User: The target is acylphosphatase from Yersinia enterocolitica serotype O:8 / biotype 1B.

Target sequence: MAKVCIAAYVYGVVQGVGFRYSTQRQALALGVTGYARNCDDGSVEVVAYGEQQAVEQLMEWIKQGGPRGARVDRLLTEPYPATPFETFKIRY

Starting minibinder: SEVARYRLKFLDVLEELEKNGVELESFKRSPEFFEAYLKSKKTGKIEVIRVPNTEGAYKLIYEKARELLKKVRAQ

Co-folded model of the target and the binder:
């Protein structure tokens, strides 16, 4: 069972709209651990660890716009050092 | 930050590459290197941009991706 870990940088209307909370709920439902954090440039950093298919499903949900009220304009993903997080947290 | 600035610059170049039939297939990262695998949709050929895995990686990836874009546009 191969686990993957990625960092996603999400641009658009993604801060102040419940995006991190909704991402956490989606991640927990998919068995994905990691965190979501607001960045100073207005983006949200999502670090995701889990089964490849589950992580891909989380990224697809984000790409489709995330929760109602958010707008995802651009998404960039990159590999993250393999870090087995215990849960999915919101970071400040 | 400078990393975030060049990440956005790389995204800009990537959008132009996509208009010219070249897409980012994957990134790979090791302790030593950060690598972008860019695939031509027309030929299936993969170009690899490999840079040191440092704070300046996105600046170098952006610069090399710009060079690739110039070559693709000249075809």
């Amino acid at each position: 069972m191969a686990k993957v870990c990625i960092a996603a940088y999400v641009y658009g209307v993604v801060q102040g709209v419940g995006f991190r909370y909704s991402t956490q709920r989606q991640a927990l439902a998919l068995g994905v651990t990691g965190y979501a954090r607001n960045c100073d440039d207005g983006s949200v950093e999502v670090v995701a660890y889990g089964e490849q298919q589950a992580v891909e499903q989380l990224m697809e949900w984000i790409k489709q716009g995330g929760p109602r009220g958010a707008r995802v304009d651009r998404l960039l993903t990159e590999p993250y050092p393999a870090t087995p997080f215990e849960t999915f947290k919101i970071r400040y | 930050s400078e990393v975030a600035r060049y990440r956005l610059k790389f995204l800009d170049v990537l959008e132009e590459l996509e208009k010219n039939g070249v897409e980012l297939e994957s990134f790979k990262r090791s302790p030593e290197f950060f690598e972008a695998y860019l695939k031509s949709k027309k030929t299936g050929k993969i170009e690899v941009i490999r840079v040191p895995n440092t704070e300046g990686a996105y600046k170098l990836i952006y610069e090399k991706a710009r060079e690739l874009l110039k070559k693709v546009r000249a075809q």

Advisor: All structures and binding effects here are computed predictions, untested by experiment.

User: Binder R29, on the first strand, forms a salt bridge with target E78, rests against target P79 and hydrogen-bonds to its backbone. Characterise the effect of R29L.

Advisor: Unfavourable: predicted binding suffers. The mutant has no reliable placement on the target, perhaps because leucine supplies neither arginine's charge nor its hydrogen-bonding side chain.

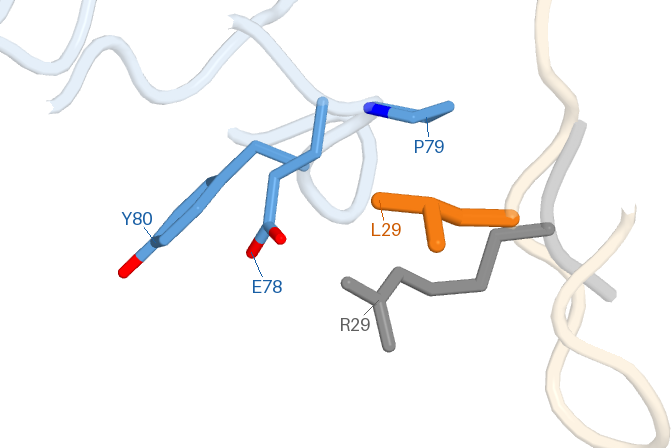
R29L on the earlier design's pose, with the old side chain gray, the new one orange and target E78, P79 and Y80 blue. Dashes in these pictures mark polar contacts in a single prediction; the text follows the consensus of the predictions, so the two can differ.

User: On the same strand, binder F27 lies against target E78 and P79. How does F27M change predicted affinity?

Advisor: It holds steady, so the starting design stays. M27 only grazes target L76 through P79, while binder F34 gains contact with target P79, which may compensate.

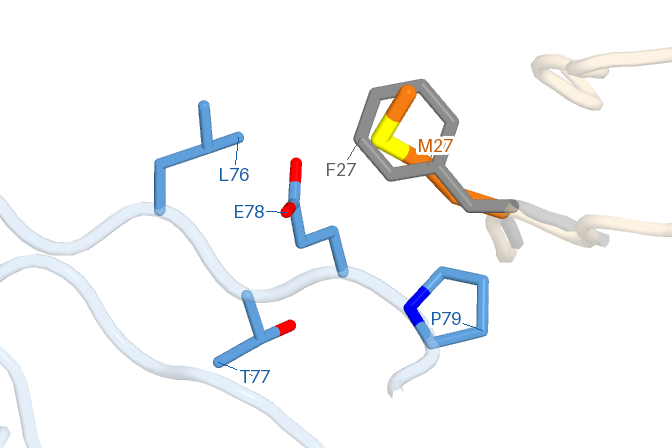
F27M beside target L76, T77, E78 and P79.

User: Binder R7, in the first helix, leans on target Y9 and L76. What is the predicted effect of R7L?

Advisor: Negative. The binding arrangement becomes uncertain. Leucine is hydrophobic, but may lack the reach that lets arginine lie along these side chains.

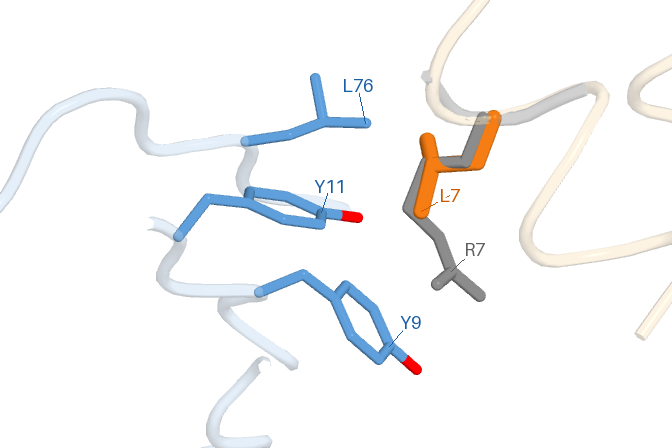
R7L on the earlier pose, with target Y9, Y11 and L76.

User: Binder K28, on the first strand, just brushes target P79. If built, would K28L beat the running best?

Advisor: Probably not; it is predicted to fall short, with no dependable pose. So faint a contact does not explain the loss.

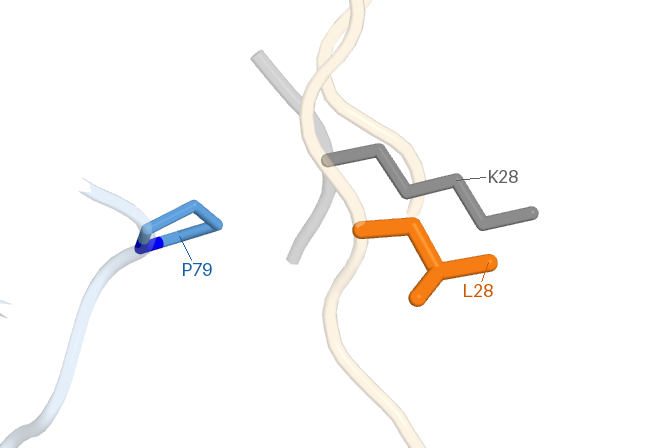
K28L near target P79.

User: Binder E15, in the first helix, forms a salt bridge with target R74, while binder R29 holds target E78 and P79. What would you expect from E15R/R29L?

Advisor: Expect weaker binding. No clear complex emerges. Both mutations remove a salt-bridge partner, but R29L already hurts alone, so the part E15R plays is unknown.

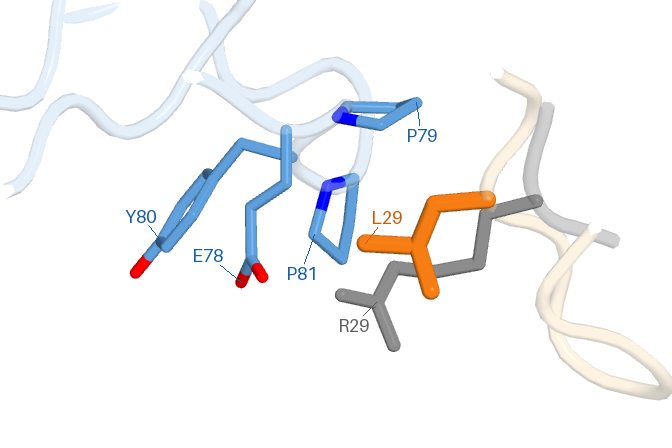
R29L from the double mutant on the earlier pose, with target E78, P79, Y80 and P81.

User: Claim: E15K, reversing the binder charge paired with target R74, makes a better binder. Agree or disagree?

Advisor: Disagree; it is predicted to be about equal and is not kept. K15 hardly meets target R74, suggesting that the original salt bridge contributes little.

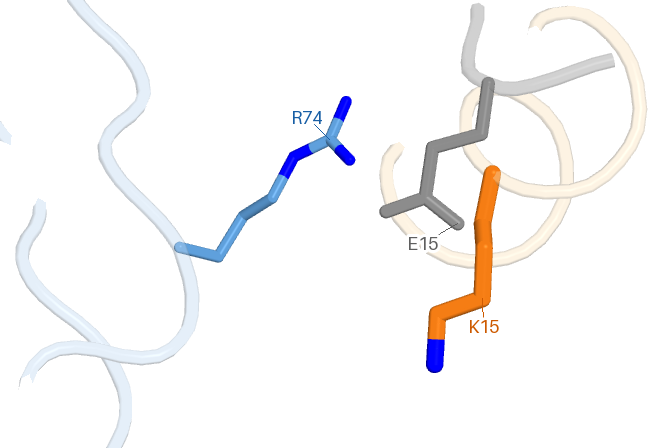
E15K near target R74.

User: Binder F27 sits against target E78 and P79, and binder K28 skims that proline. Characterise the effect of F27R/K28R.

Advisor: Unfavourable: modelled binding suffers, and the docking is unresolved. Exchanging a packing ring for a charged group may be costly, but the two mutations cannot be separated here.

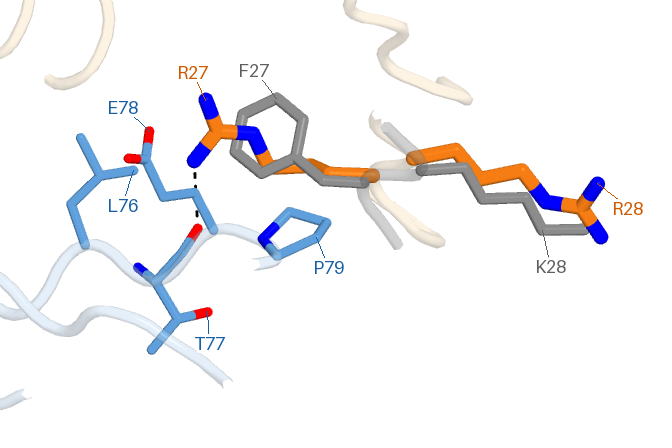
F27R/K28R beside target L76, T77, E78 and P79.

User: R7Y puts a ring where the binder's arginine meets target Y9 and L76. Describe the change in predicted affinity.

Advisor: It falls, and the mutant cannot be placed with confidence. Since leucine also loses, arginine's length, flexibility or charge seems to matter more than hydrophobic surface.

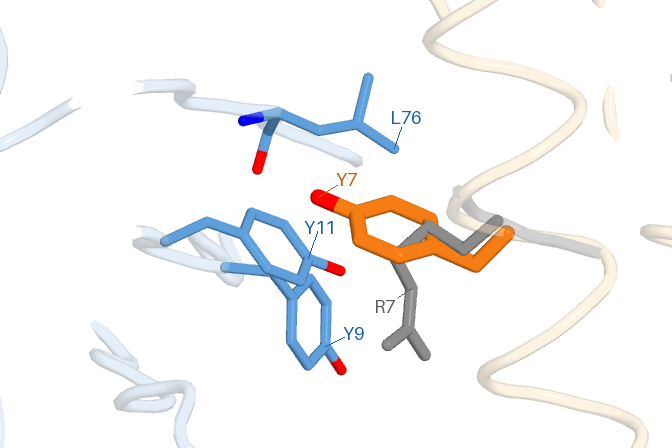
R7Y on the earlier pose, with target Y9, Y11 and L76.

User: Binder S26, on the first strand, has no consistent target contact. What is the predicted effect of S26V?

Advisor: Negative. The pose becomes unreliable, for reasons the contacts do not reveal.

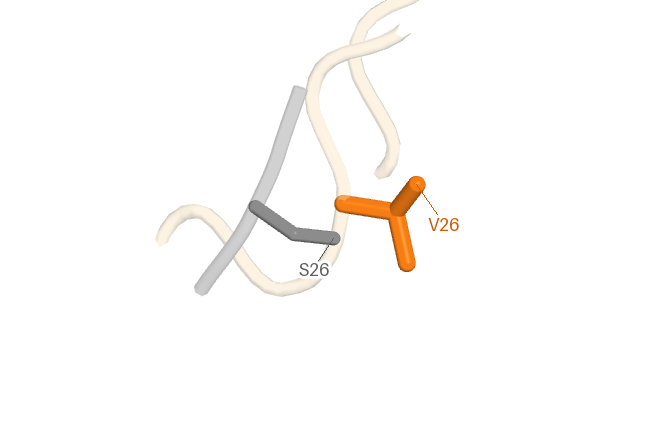
S26V, with no target residue close enough to draw.

User: Binder L8, in the first helix, rests on target Y11. Would L8K beat the running best, still the starting design?

Advisor: Most likely, yes, by a large predicted margin, and it becomes the running best. K8 still lies against target Y11. The backbone of binder S1 gains a hydrogen bond with target D40, and binder R7 gains one with target Y11. Target R74 now forms a salt bridge with binder E18 in place of binder D12 and E15.

Lysine can lay its carbon chain on an aromatic ring while keeping its charge solvated. The wider changes suggest that the helix also settles differently, so the benefit may be spread along it.

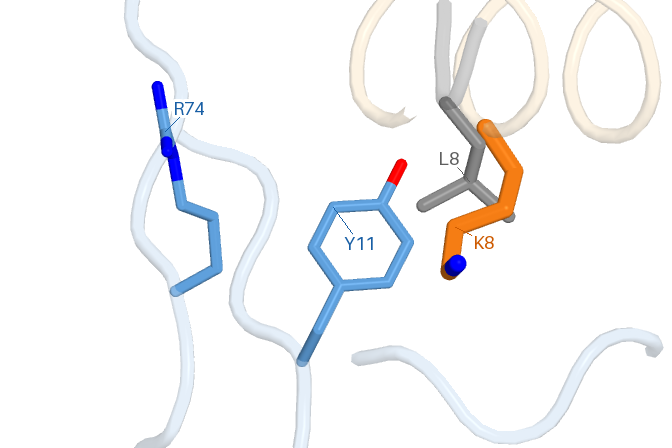
L8K beside target Y11 and R74.

User: One helical turn along, binder L11 contacts target Y11, R74 and L76. What would you expect from adding L11V?

Advisor: Expect stronger binding, probably, making L8K/L11V the running best. V11 touches the same target residues. Its shorter side chain may fit among them with less crowding, though the contacts alone do not explain the gain.

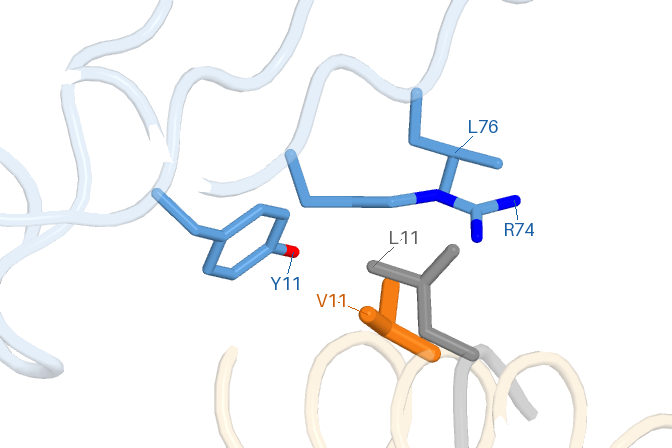
L11V among target Y11, R74 and L76.

User: Binder F27 now lies against target L76, E78 and P79. Claim: F27M improves this design. Agree or disagree?

Advisor: Disagree; predicted binding is about equal, and the running best stands. M27 keeps its packing only with target E78, so the ring's broader coverage appears dispensable.

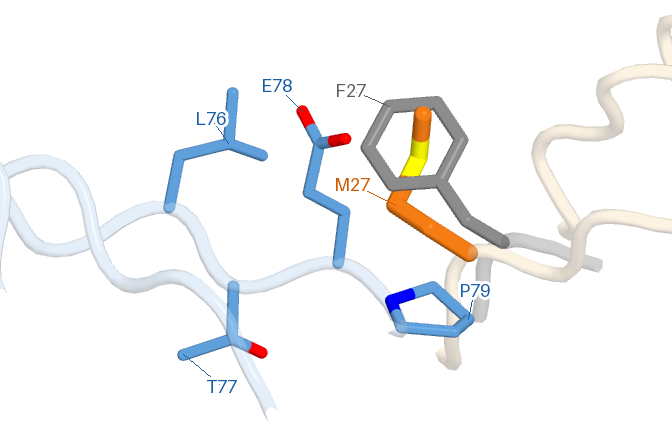
F27M with target L76, T77, E78 and P79.

User: Binder F34, on the second strand, rests against target E78, and binder F27 covers target L76, E78 and P79. Characterise the effect of F27M/F34R.

Advisor: Favourable: predicted binding improves, and both mutations join the running best. R34 forms a salt bridge with target E78, and M27 fits against target L76 and E78. Binder R29 gives up its own bridge to that glutamate and settles against target P81.

Because F27M alone is neutral in this background, the gain points to F34R, at least alongside M27. A positive side chain plausibly suits the carboxylate better than a nonpolar ring does.

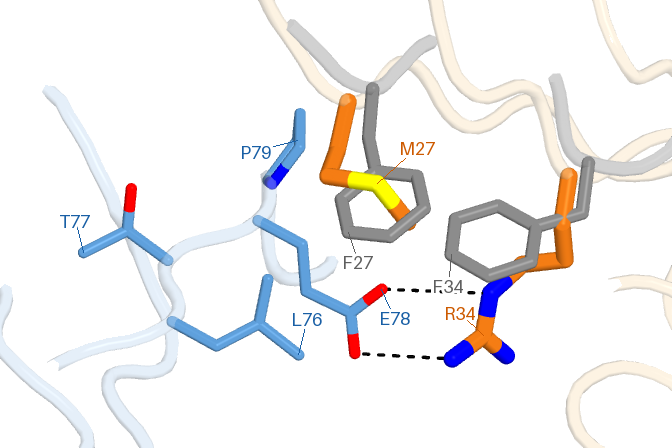
F27M/F34R beside target L76, T77, E78 and P79.

User: Binder L14, in the first helix, grazes target R74 and L76. Binder Y58, in the second, presses on target L76 and E78 and hydrogen-bonds to the latter. Describe the change in predicted affinity from L14F/Y58D.

Advisor: It falls sharply, leaving no trustworthy pose. Aspartate removes the ring and its hydroxyl and would bring negative charge near target E78, while phenylalanine could crowd the helix face. Either or both may be responsible.

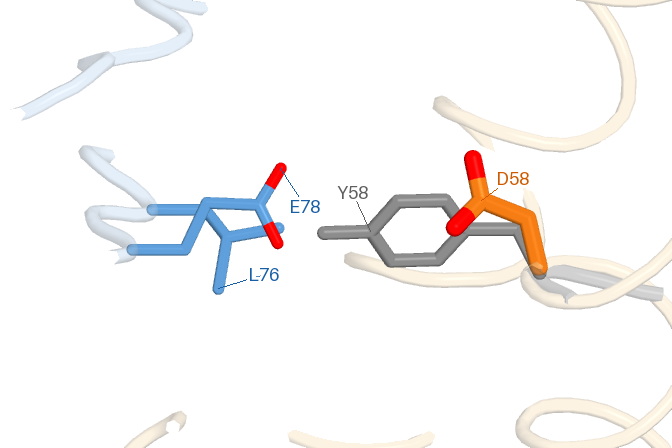
Y58D from the double mutant on the earlier pose, with target L76 and E78.

User: Binder E15 now only skims target R74. What is the predicted effect of E15H?

Advisor: Neutral. H15 makes the same marginal contact and is not kept. Together with E15K, this suggests that the position needs no negative charge.

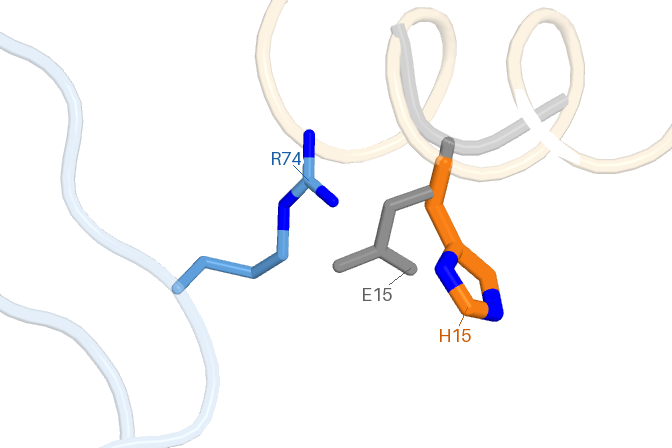
E15H near target R74.

User: Binder K8 lies on target Y11, and binder R34 pairs with target E78. If built, would K8L/R34F beat the running best?

Advisor: Probably not; it is predicted to fall far short. L8 still contacts target Y11, while F34 offers target E78 packing without a salt bridge. Binder R29 resumes that bridge and leaves target P81. The loss fits the earlier gains at these positions, though its division between the two reversions is unknown.

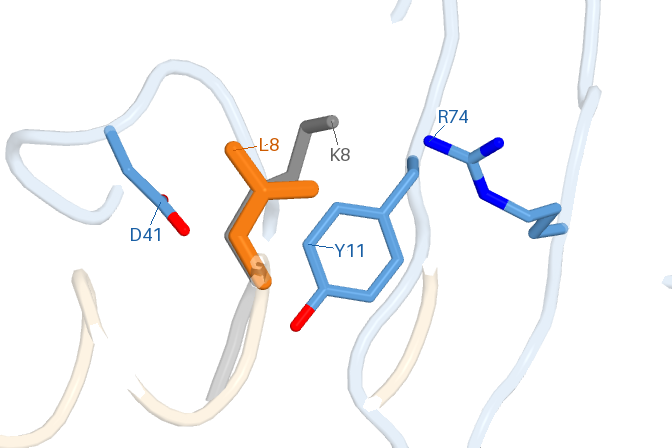
K8L from the double mutant, with target Y11, D41 and R74.

User: Binder R7 still lies along target Y9 and L76. What would you expect from R7W?

Advisor: Expect much weaker binding. The mutant finds no well-defined position on the target. Tryptophan may be too bulky, but with leucine and tyrosine also losing, the likelier common cause is removal of arginine's long, charged side chain.

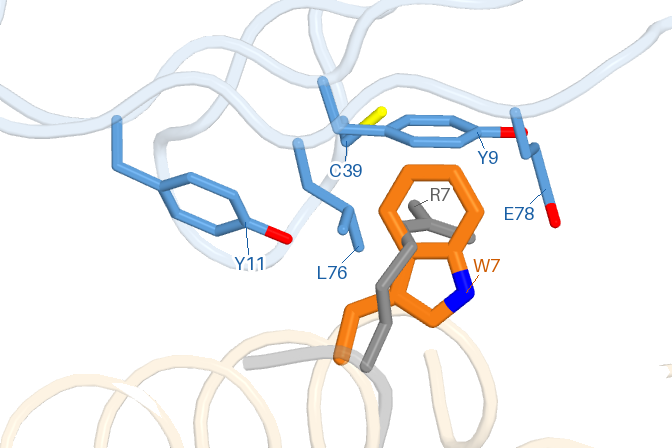
R7W on the earlier pose, with target Y9, Y11, C39, L76 and E78.

User: Which design is best overall?

Advisor: The L8K/L11V/F27M/F34R mutant, which is predicted to bind far better than the start and has a confidently modelled interface.

Final sequence: SEVARYRKKFVDVLEELEKNGVELESMKRSPEFREAYLKSKKTGKIEVIRVPNTEGAYKLIYEKARELLKKVRAQ

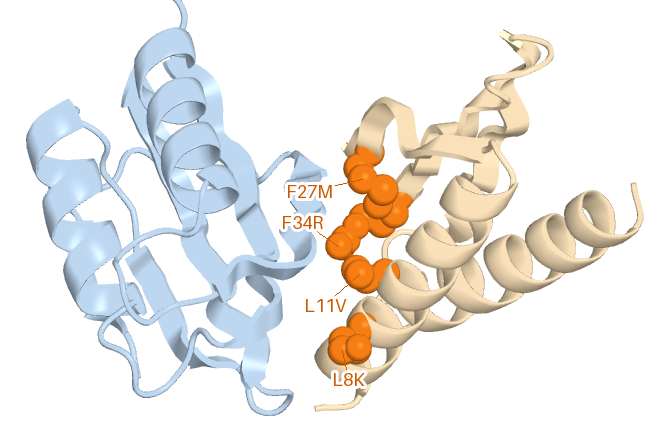
The whole final complex, with the target pale blue, the binder pale orange and the side chains changed by L8K/L11V/F27M/F34R as orange spheres.

User: What does this target want from a binder?

Advisor: The predictions favor packing across the target's strand residues Y9, Y11 and L76, with complementary charges for target R74 and E78. On the binder's first helix, that means arginine at 7 against target Y9 and L76, lysine over leucine at 8 against target Y11, and compact valine at 11 among target Y11, R74 and L76. Binder E18 pairs with target R74, and binder S1, A4 and F10 meet target D40, D41 and L76 respectively, though no mutant probes these positions.

Around target E78, the favored arrangement has binder R34 supplying a salt bridge, binder Y58 a hydrogen bond and packing, and methionine or phenylalanine at binder position 27 a nonpolar surface. Binder R29 extends the interface over target P79 and P81, while binder position 15 tolerates lysine or histidine.

In the binder, the predictions argue against leucine or aromatic replacements for R7, and against S26V, K28L and R29L on the first strand. They also disfavor F27R/K28R and L14F/Y58D as pairs. At binder positions 7, 8, 29 and 34, long, positively charged side chains are consistently predicted to serve better than the hydrophobic alternatives tried.